The target was terpene synthase 2 from Physarum polycephalum.

Target sequence: MKKKTVLYKYPMMAQMSYDQQELLDQLPHLDFSHFHSAFKSGFNASINAMEEKALRNAALYFPAEDVKMLGDMGGLVARMFYKASDERGAVLLDIFVFAFITDDLLEKPELRRHNENYRKLQILILKLVRNESFPEKDYPEWRNLITFSRPIFSKFQNLASPTLFHRFAFQYQEYLQGVDWEASIRSPNPVPDIETCKHVKRHLSGGQVAFVLAEFSREIEVPIAVRAHPGMQKFCSLASDLASYDNDIFSLKKEVRDGVVCNTILFLYLHGITKSLQAAVDRVVHMRKQTEREIISLINDLPQFGRDNAVAQEYISAITRCIGGNFEWCSKSTRYHVASSLPHSKL

Starting minibinder: NLLYEAIKEHPELSAEDYVVWAMKEINKYRGYSDEKIEKLVKKAMKTDAAKEIIKEIEKYKKSGKLTKSEAIEISFKINRILMDVELN

The two are predicted to dock like this:
Amino acid sequence: MKKKTVLYKYPMMAQMSYDQQELLDQLPHLDFSHFHSAFKSGFNASINAMEEKALRNAALYFPAEDVKMLGDMGGLVARMFYKASDERGAVLLDIFVFAFITDDLLEKPELRRHNENYRKLQILILKLVRNESFPEKDYPEWRNLITFSRPIFSKFQNLASPTLFHRFAFQYQEYLQGVDWEASIRSPNPVPDIETCKHVKRHLSGGQVAFVLAEFSREIEVPIAVRAHPGMQKFCSLASDLASYDNDIFSLKKEVRDGVVCNTILFLYLHGITKSLQAAVDRVVHMRKQTEREIISLINDLPQFGRDNAVAQEYISAITRCIGGNFEWCSKSTRYHVASSLPHSKL
Amino acid sequence: NLLYEAIKEHPELSAEDYVVWAMKEINKYRGYSDEKIEKLVKKAMKTDAAKEIIKEIEKYKKSGKLTKSEAIEISFKINRILMDVELN
Repeated sequence: MKKKTVLYKYPMMAQMSYDQQELLDQLPHLDFSHFHSAFKSGFNASINAMEEKALRNAALYFPAEDVKMLGDMGGLVARMFYKASDERGAVLLDIFVFAFITDDLLEKPELRRHNENYRKLQILILKLVRNESFPEKDYPEWRNLITFSRPIFSKFQNLASPTLFHRFAFQYQEYLQGVDWEASIRSPNPVPDIETCKHVKRHLSGGQVAFVLAEFSREIEVPIAVRAHPGMQKFCSLASDLASYDNDIFSLKKEVRDGVVCNTILFLYLHGITKSLQAAVDRVVHMRKQTEREIISLINDLPQFGRDNAVAQEYISAITRCIGGNFEWCSKSTRYHVASSLPHSKL
Repeated sequence: NLLYEAIKEHPELSAEDYVVWAMKEINKYRGYSDEKIEKLVKKAMKTDAAKEIIKEIEKYKKSGKLTKSEAIEISFKINRILMDVELN
């Protein structure tokens, strides 16, 4: 088992007397009984079955222990994108494997301490997702990553429209920008307000990346008139927030054990916004429920889009099923080892 | 936060200089060429949104008070201008 205590080098966290054992002692007593989701998804067994091959391929390029931690990515893709063809499902799975591996590389302590190397890897990741040509000799430490990644994004680019491919790369760029801003909310100077933290978490969540991939999975081209509609943009923003809350709630116990504090629940408690960890849980569950209600109301209030209405409805479905699939995956995934206090789950 | 630290370390620079610098840094870490960065920054600096950010930074330079939250929000606004310019 990896070391559960991670030293956070932000003086504010040290000044807040962060005590991992204090949090660990509270975890068994937390009540999640009001945590539910109205959104559901399906399951694509063919995509799920692709996991073994995808992980064997990744093992050719990355250490076995890092690849082992990818277990159940097939289950995630099979649920979030359950209507995808086998061809597109395979690409989606490879993109998720790529994303997890590169997130792990960016989180390594020695890389984070060396800002120049961290930035070099970020630039490489962006060049790979854009399918750019570049002098590979400039990245000798990551030849395996380059060789692993090129077939993935070449195939994705061939299957996606140019517009969809550009939107994916742009949203991935925004996701990585969120990683930079996350450090600012851990800083020793005054804690940013909750609205600032929400903005950082939105970029960091990767939800907008997932929603572009949901379009890809449904083989639709959503017109700008639909995508740019203010109500549709609000829907996507709220959907991203919902998925972020779900991940924070499901991952709380694991993140406490791993010493990770970039979790909205921990942020609320450790920064004194709530008086107890349970109050922080209750607040995020409430925020989740309010967000869900807003999404449902907003879907009902969206206009008919004329001849584009069928595509608009498919777009809404792709995103809500993406959310529902993520929820179902989080509730069942051994990766999180969620012994949820949900009524039907036990550890 | 790069902007927050840059203002503290280099108080002699104009607000416009900080905004240009921040735009270049954001695009630099996106792996763009110098030519693309220059084009995007030039286009972004012509926007009314950029002019408002410059005024906002001038206000903070005069008061001597800039919180981390405010610096982060300014960084979000700058990034949004760059996104809008690049997409359009």

Every structure and outcome here came from computation, and none from experiment.

## Candidate 1

Introduced into the starting design, our first reference, p.Ala6Phe, p.Lys68Met and p.Asn79Leu produced a predicted loss in binding. In the binder's helix 5, Lys68 had hydrogen-bonded to target Ser187, and Asn79 to target Glu174, while Ala6 had no steady partner. Neither new side chain in that helix could form such bonds, but without a reliable pose the cause stayed open.

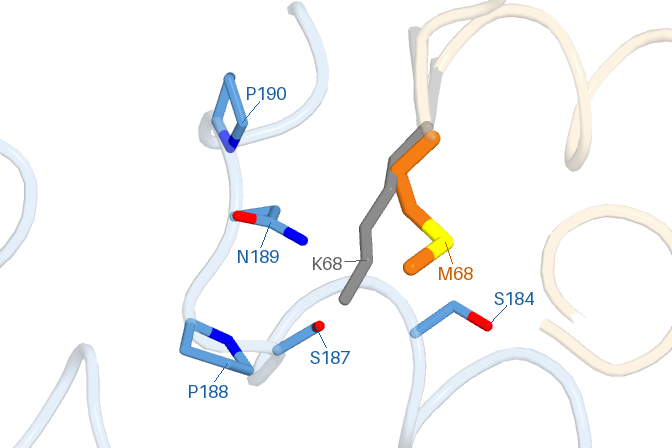
Here p.Lys68Met is overlaid on the earlier pose near Ser187 and Asn189, with the old side chain gray, the new one orange and target residues blue. Each close-up shows one of several predicted models, with close polar atoms joined by dashes; some don't hold up in repeat predictions, and the text doesn't count them.

## Candidate 2

For p.Leu2Asn, p.Arg30Ala and p.Lys68Met, the prediction was greatly improved binding, and this became the reference. The pose shifted. Binder Asn2, where leucine had made no lasting contact, lay against target Trp181 and hydrogen-bonded to Ser184. Ala30 gave up arginine's salt bridge to target Glu174 but kept the backbone bond to Arg130. Met68 settled against target Trp181, Pro190 and Thr196, a plausible home for a flexible nonpolar chain, though the credit belonged to all three together.

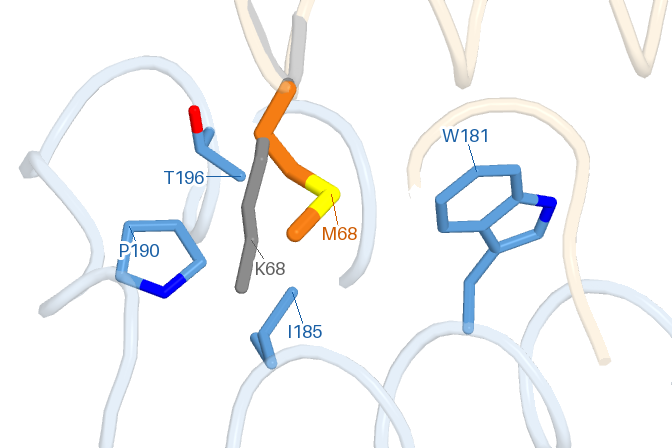
With the old binder laid onto the new pose, p.Lys68Met appears beside target Trp181, Pro190 and Thr196.

## Candidate 3

The pair p.Ile72Phe and p.Arg80His was likely a setback, so the reference stayed. Binder Phe72 kept isoleucine's contact with target Trp181 and traded His199 for Thr196 and Val200. His80 reached target Phe170 but lost arginine's salt bridge to Glu174. Binder Asn2 and Met68 also left Trp181, perhaps displaced by the bulkier ring.

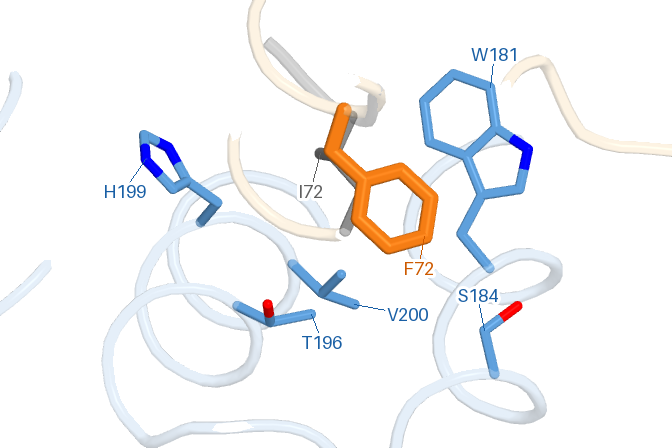
Target Trp181, Thr196, His199 and Val200 surround p.Ile72Phe.

## Candidate 4

Let's talk about p.Asn2Leu, p.Met68Arg and p.Met83Phe. They badly hurt predicted binding and were dropped. No dependable pose emerged. Leucine could not reproduce Asn2's side-chain hydrogen bonding near target Ser184, arginine brought charge to a largely nonpolar patch, and phenylalanine added bulk where Met83 had met target Phe170. Any of these might have mattered.

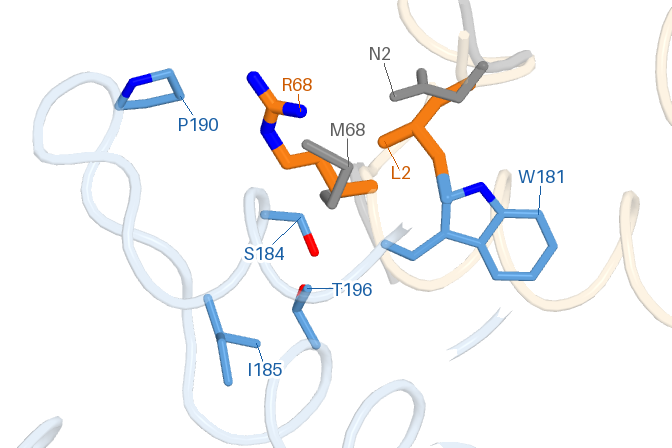
Both p.Met68Arg and p.Asn2Leu are shown with target Trp181, Ser184, Pro190 and Thr196.

## Candidate 5

Here's what p.Asn2Gln, p.Met68Glu and p.Glu86Leu did: they sharply lowered predicted affinity, leaving the reference in place. Again the binder could not be positioned reliably. Glu86 had rested on target Phe170, which leucine might have suited, so I suspected the longer amide at binder position 2 or the charge at 68.

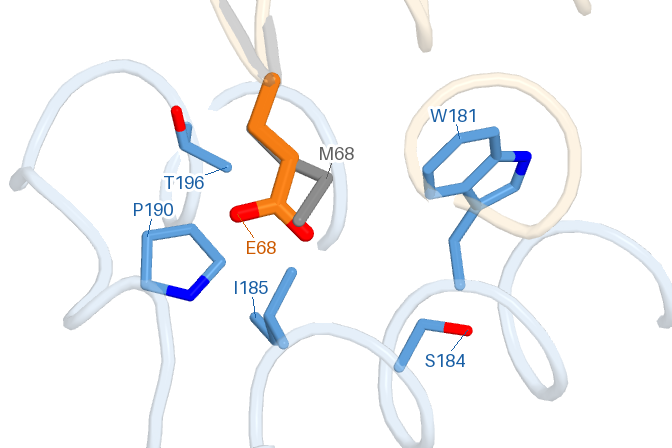
Overlaid on the earlier pose, p.Met68Glu is drawn with target Trp181, Pro190 and Thr196.

## Candidate 6

Introduced into the reference, p.Ala30Leu and p.Met68Gln produced a predicted loss in binding and were set aside. In a shifted pose, binder Leu30 touched target Arg119 in place of the backbone bond to Arg130, and neighboring Gly31 lost its backbone bond to Lys127. Polar Gln68 only grazed target Thr196. Both ends of the interface seemed to have loosened.

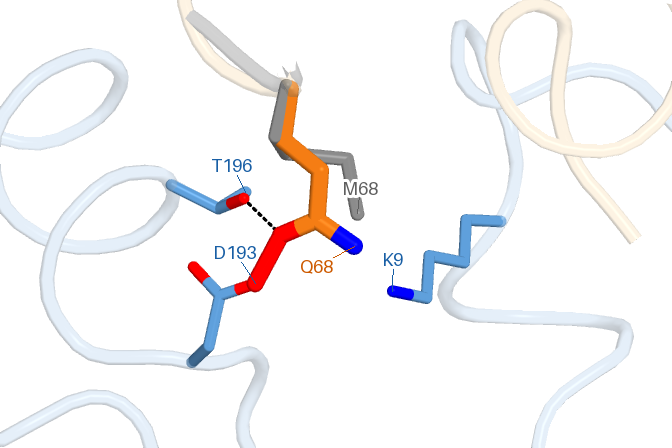
With the old binder laid onto the new pose, p.Met68Gln appears near target Asp193 and Thr196.

## Candidate 7

For p.Ala30Phe, p.Met68Gln and p.Ser75Thr, the computed verdict was much weaker binding, and the reference held. Binder Thr75 stayed against target Trp181, as serine had, but Gln68 again barely reached Thr196. The pose moved, Phe30 met target Gln173, and the backbone bonds to Arg130 and Lys127 disappeared. Perhaps the end of binder helix 2 accommodated large hydrophobic groups poorly.

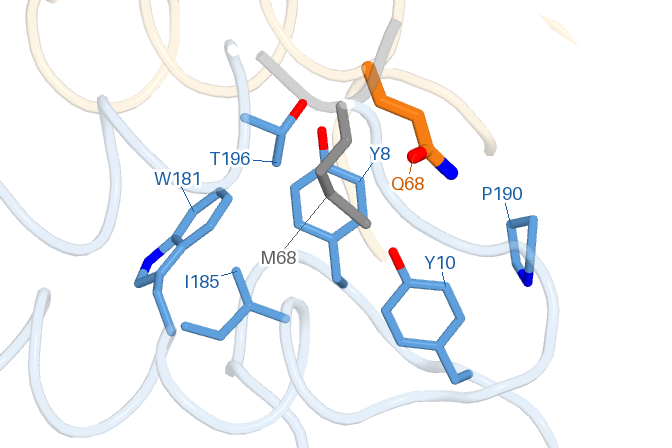
Target Trp181, Ile185, Pro190 and Thr196 are drawn around p.Met68Gln.

## Candidate 8

The set p.Tyr4Ile, p.Ser69Glu and p.Ile72Val was likely a step backward and was not kept. The binder adopted a different pose, in which positions 4 and 72 both lost target Trp181, although Val72 retained His199. Binder Glu69 pressed on His199, which serine had only brushed, but came close to target Glu195, where like charges probably repelled.

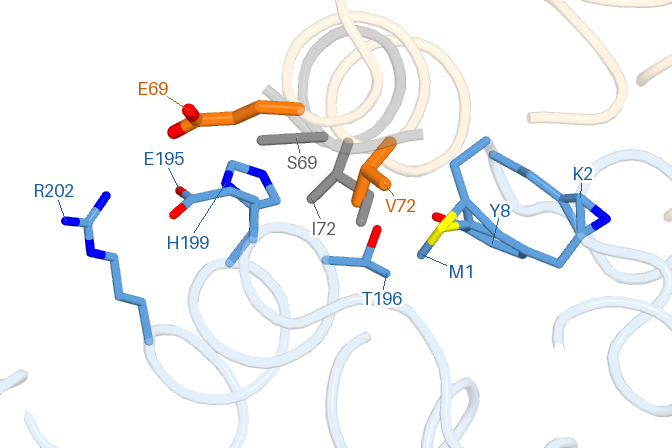
Both p.Ile72Val and p.Ser69Glu are shown with target Glu195, Thr196 and His199.

## Candidate 9

Now consider p.Asn2Met and p.Ile72Leu. They hurt predicted binding severely and were discarded. Binder Leu72 kept target Trp181 and His199 and added Thr196 as the pose shifted. Met2, however, held neither Trp181 nor Ser184. Every replacement of Asn2 so far had accompanied a large loss, suggesting that its short polar side chain mattered.

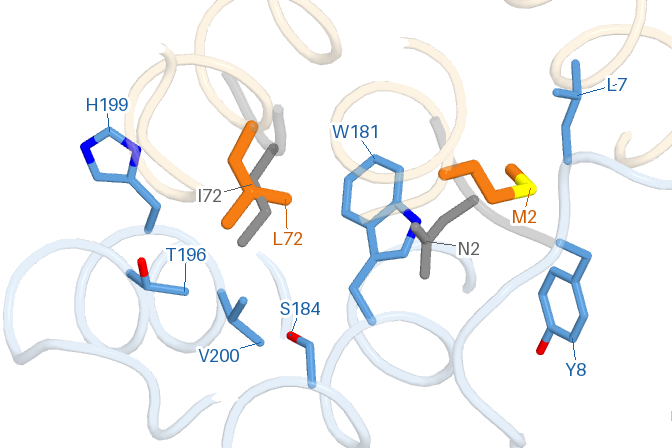
Target Trp181, Ser184, Thr196 and His199 accompany p.Ile72Leu and p.Asn2Met.

## Candidate 10

Here's what p.Ile26Val, p.Ser69Glu and p.Phe76Trp did: they cut predicted affinity steeply, and the reference remained. Binder Ile26 had only skimmed the target, whereas Phe76 had nestled among target Glu174, Gln177, Trp181 and His203. Tryptophan may have overfilled that space, or Glu69 may have met repulsion again. With no trustworthy pose, I could not tell.

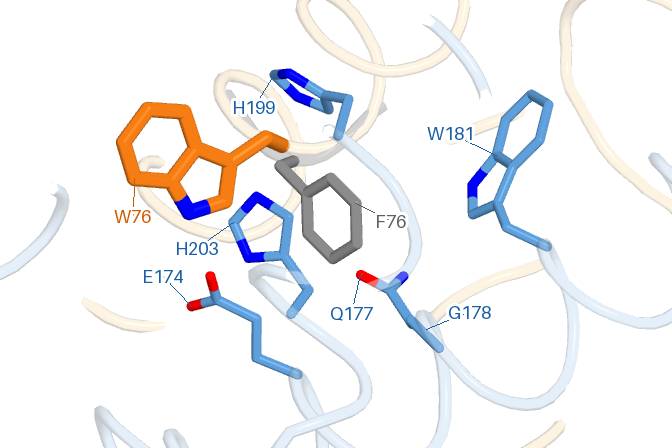
Overlaid on the earlier pose, p.Phe76Trp is drawn among target Glu174, Gln177, Trp181 and His203.

## Candidate 11

Added to the reference, p.Lys28Glu, p.Glu73Trp and p.Phe76Leu produced a predicted loss in binding and went no further. Binder position 28 remained peripheral, and Trp73 leaned on target His199 just as glutamate had. In the shifted pose, Leu76 kept only target His203 of phenylalanine's partners, so it probably underfilled the site.

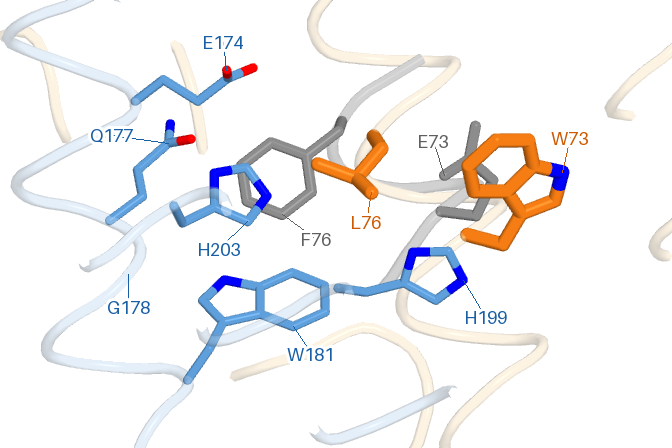
Both p.Phe76Leu and p.Glu73Trp appear with target Glu174, Trp181, His199 and His203.

## Candidate 12

For p.Asn2Gln, p.Tyr32Phe and p.Glu86Arg, the prediction was greatly weakened binding, so the reference stood. Binder Tyr32 had lain against target Arg130, and Glu86 against Phe170. The replacements removed a hydroxyl and reversed a charge, besides lengthening Asn2. No credible pose was available to separate those effects.

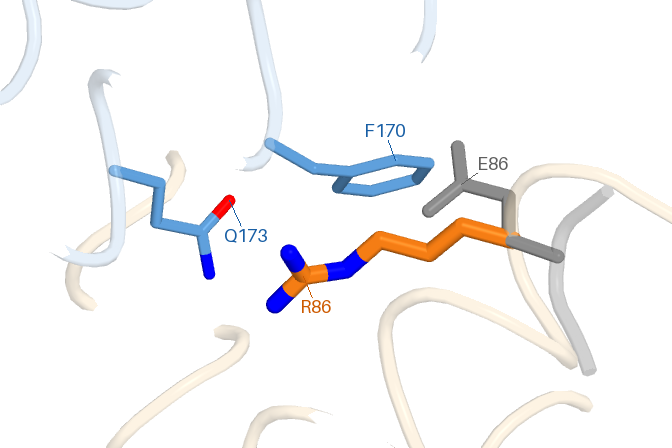
Overlaid on the earlier pose, p.Glu86Arg is drawn beside target Phe170 and Gln173.

## Candidate 13

The trio p.Ile26Met, p.Ser75Val and p.Met83Ile was likely a major setback and was left behind. The binder sat differently: Met26 grazed target Arg119, Val75 touched Tyr10 and Pro11 as well as Trp181, and Ile83 abandoned Phe170 for Arg119 and Ile123. Valine and isoleucine branch near the backbone and tend to suit helices poorly, which may have disturbed binder helix 5.

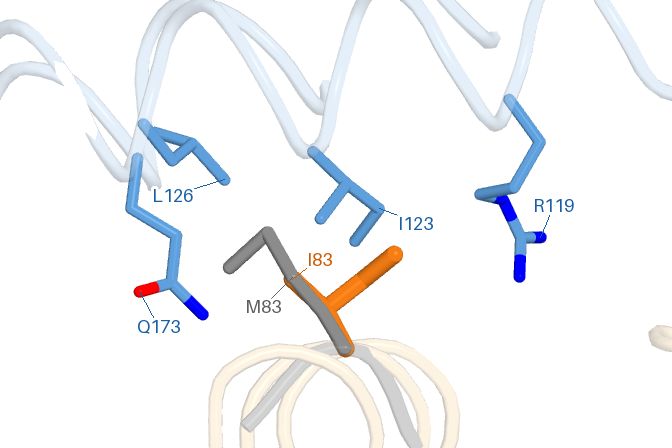
With the old binder laid onto the new pose, p.Met83Ile appears near target Arg119, Ile123 and Leu126.

## Candidate 14

Let's turn to p.Asn1Met and p.Ile72Val. They helped predicted binding and became the reference. Binder position 1 had no stable contact before or after. Val72 kept target Trp181 and His199 and added Val200, although binder Met68 left Trp181. The smaller side chain may have seated more closely, and its earlier loss in candidate 8 may have reflected its companions.

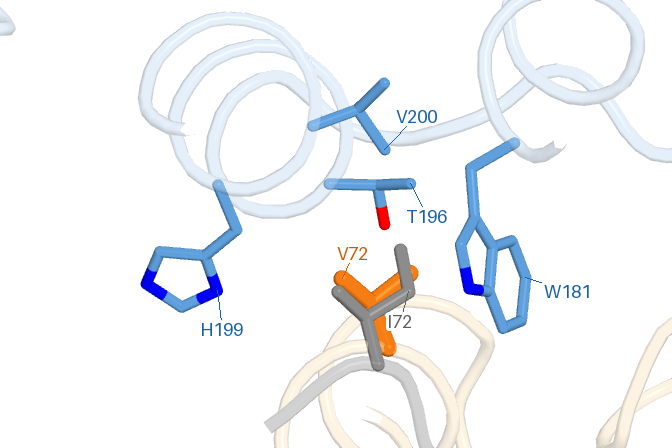
Target Trp181, Thr196, His199 and Val200 surround p.Ile72Val.

## Candidate 15

Here's what p.Ala30Phe, p.Met68Gln and p.Ser75Thr did on this new background: they lowered predicted affinity greatly and were dropped again. Binder Thr75 kept target Trp181, but the pose shifted. Gln68 exchanged methionine's contacts with target Ser184, Pro190, Pro192 and Thr196 for Ile185 alone. Phe30 found target Leu126, Gln173 and Gln177, which apparently did not repay the lost backbone bonds to Arg130 and Lys127.

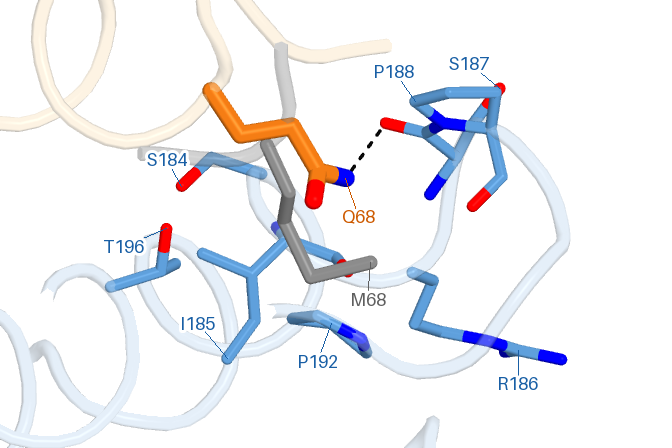
Target Ser184, Ile185, Pro192 and Thr196 are drawn around p.Met68Gln.

## Candidate 16

Introduced into the reference, p.Thr47Ser, p.Ser69Ala and p.Asn79Leu produced a predicted gain in binding and were kept. Binder position 47 made no steady contact either way. Ala69 lost serine's hydrogen bond to target His199 but retained Glu195 and the backbone bond to Thr196. Leu79 traded hydrogen bonds to target Gln173 and Gln177 for packing against both and Glu174, probably along their carbon stems. Binder Ser75 gained hydrogen bonds to target Gln177 and Trp181. No single replacement could claim the gain.

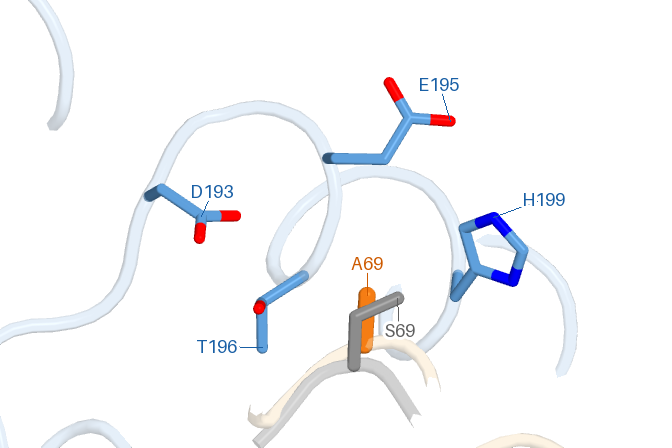
Target Asp193, Glu195, Thr196 and His199 accompany p.Ser69Ala.

## What the predictions favored

Candidate 16 was the best overall, predicted to bind far better than the start, with a confidently modelled interface. It carried the replacements from candidates 2, 14 and 16.

Final sequence: MNLYEAIKEHPELSAEDYVVWAMKEINKYAGYSDEKIEKLVKKAMKSDAAKEIIKEIEKYKKSGKLTMAEAVEISFKILRILMDVELN

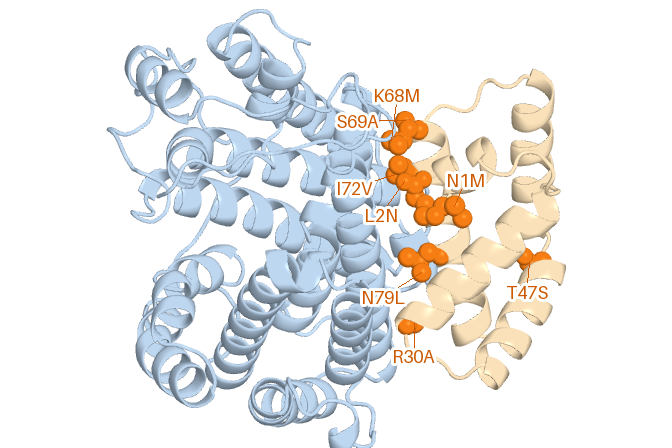
The whole final complex shows the target in pale blue and the binder in pale orange, with orange spheres for side chains that differ from the start.

Because replacements always came in groups, these preferences remained inferences. Binder helix 5 carried most of the interface. Around target Trp181, the predictions favored compact Val72, small polar Ser75 and aromatic Phe76, joined by Asn2 reaching Ser184. They favored flexible, nonpolar Met68 against target Pro190 and Thr196, and small, uncharged Ala69 beside Glu195.

Farther along, binder Leu79 covered target Gln173 and Gln177, Arg80 paired with Glu174, and Met83, Glu86 and Leu87 gathered around Phe170. At the end of binder helix 2, small Ala30 and Gly31 made backbone bonds to target Arg130 and Lys127, flanked by Tyr29 and Tyr32.

On the binder, the predictions argued against replacing Asn2 or Phe76, and against large hydrophobic groups at 30, polar or charged side chains at 68, an acid at 69, and anything bulkier than valine at 72.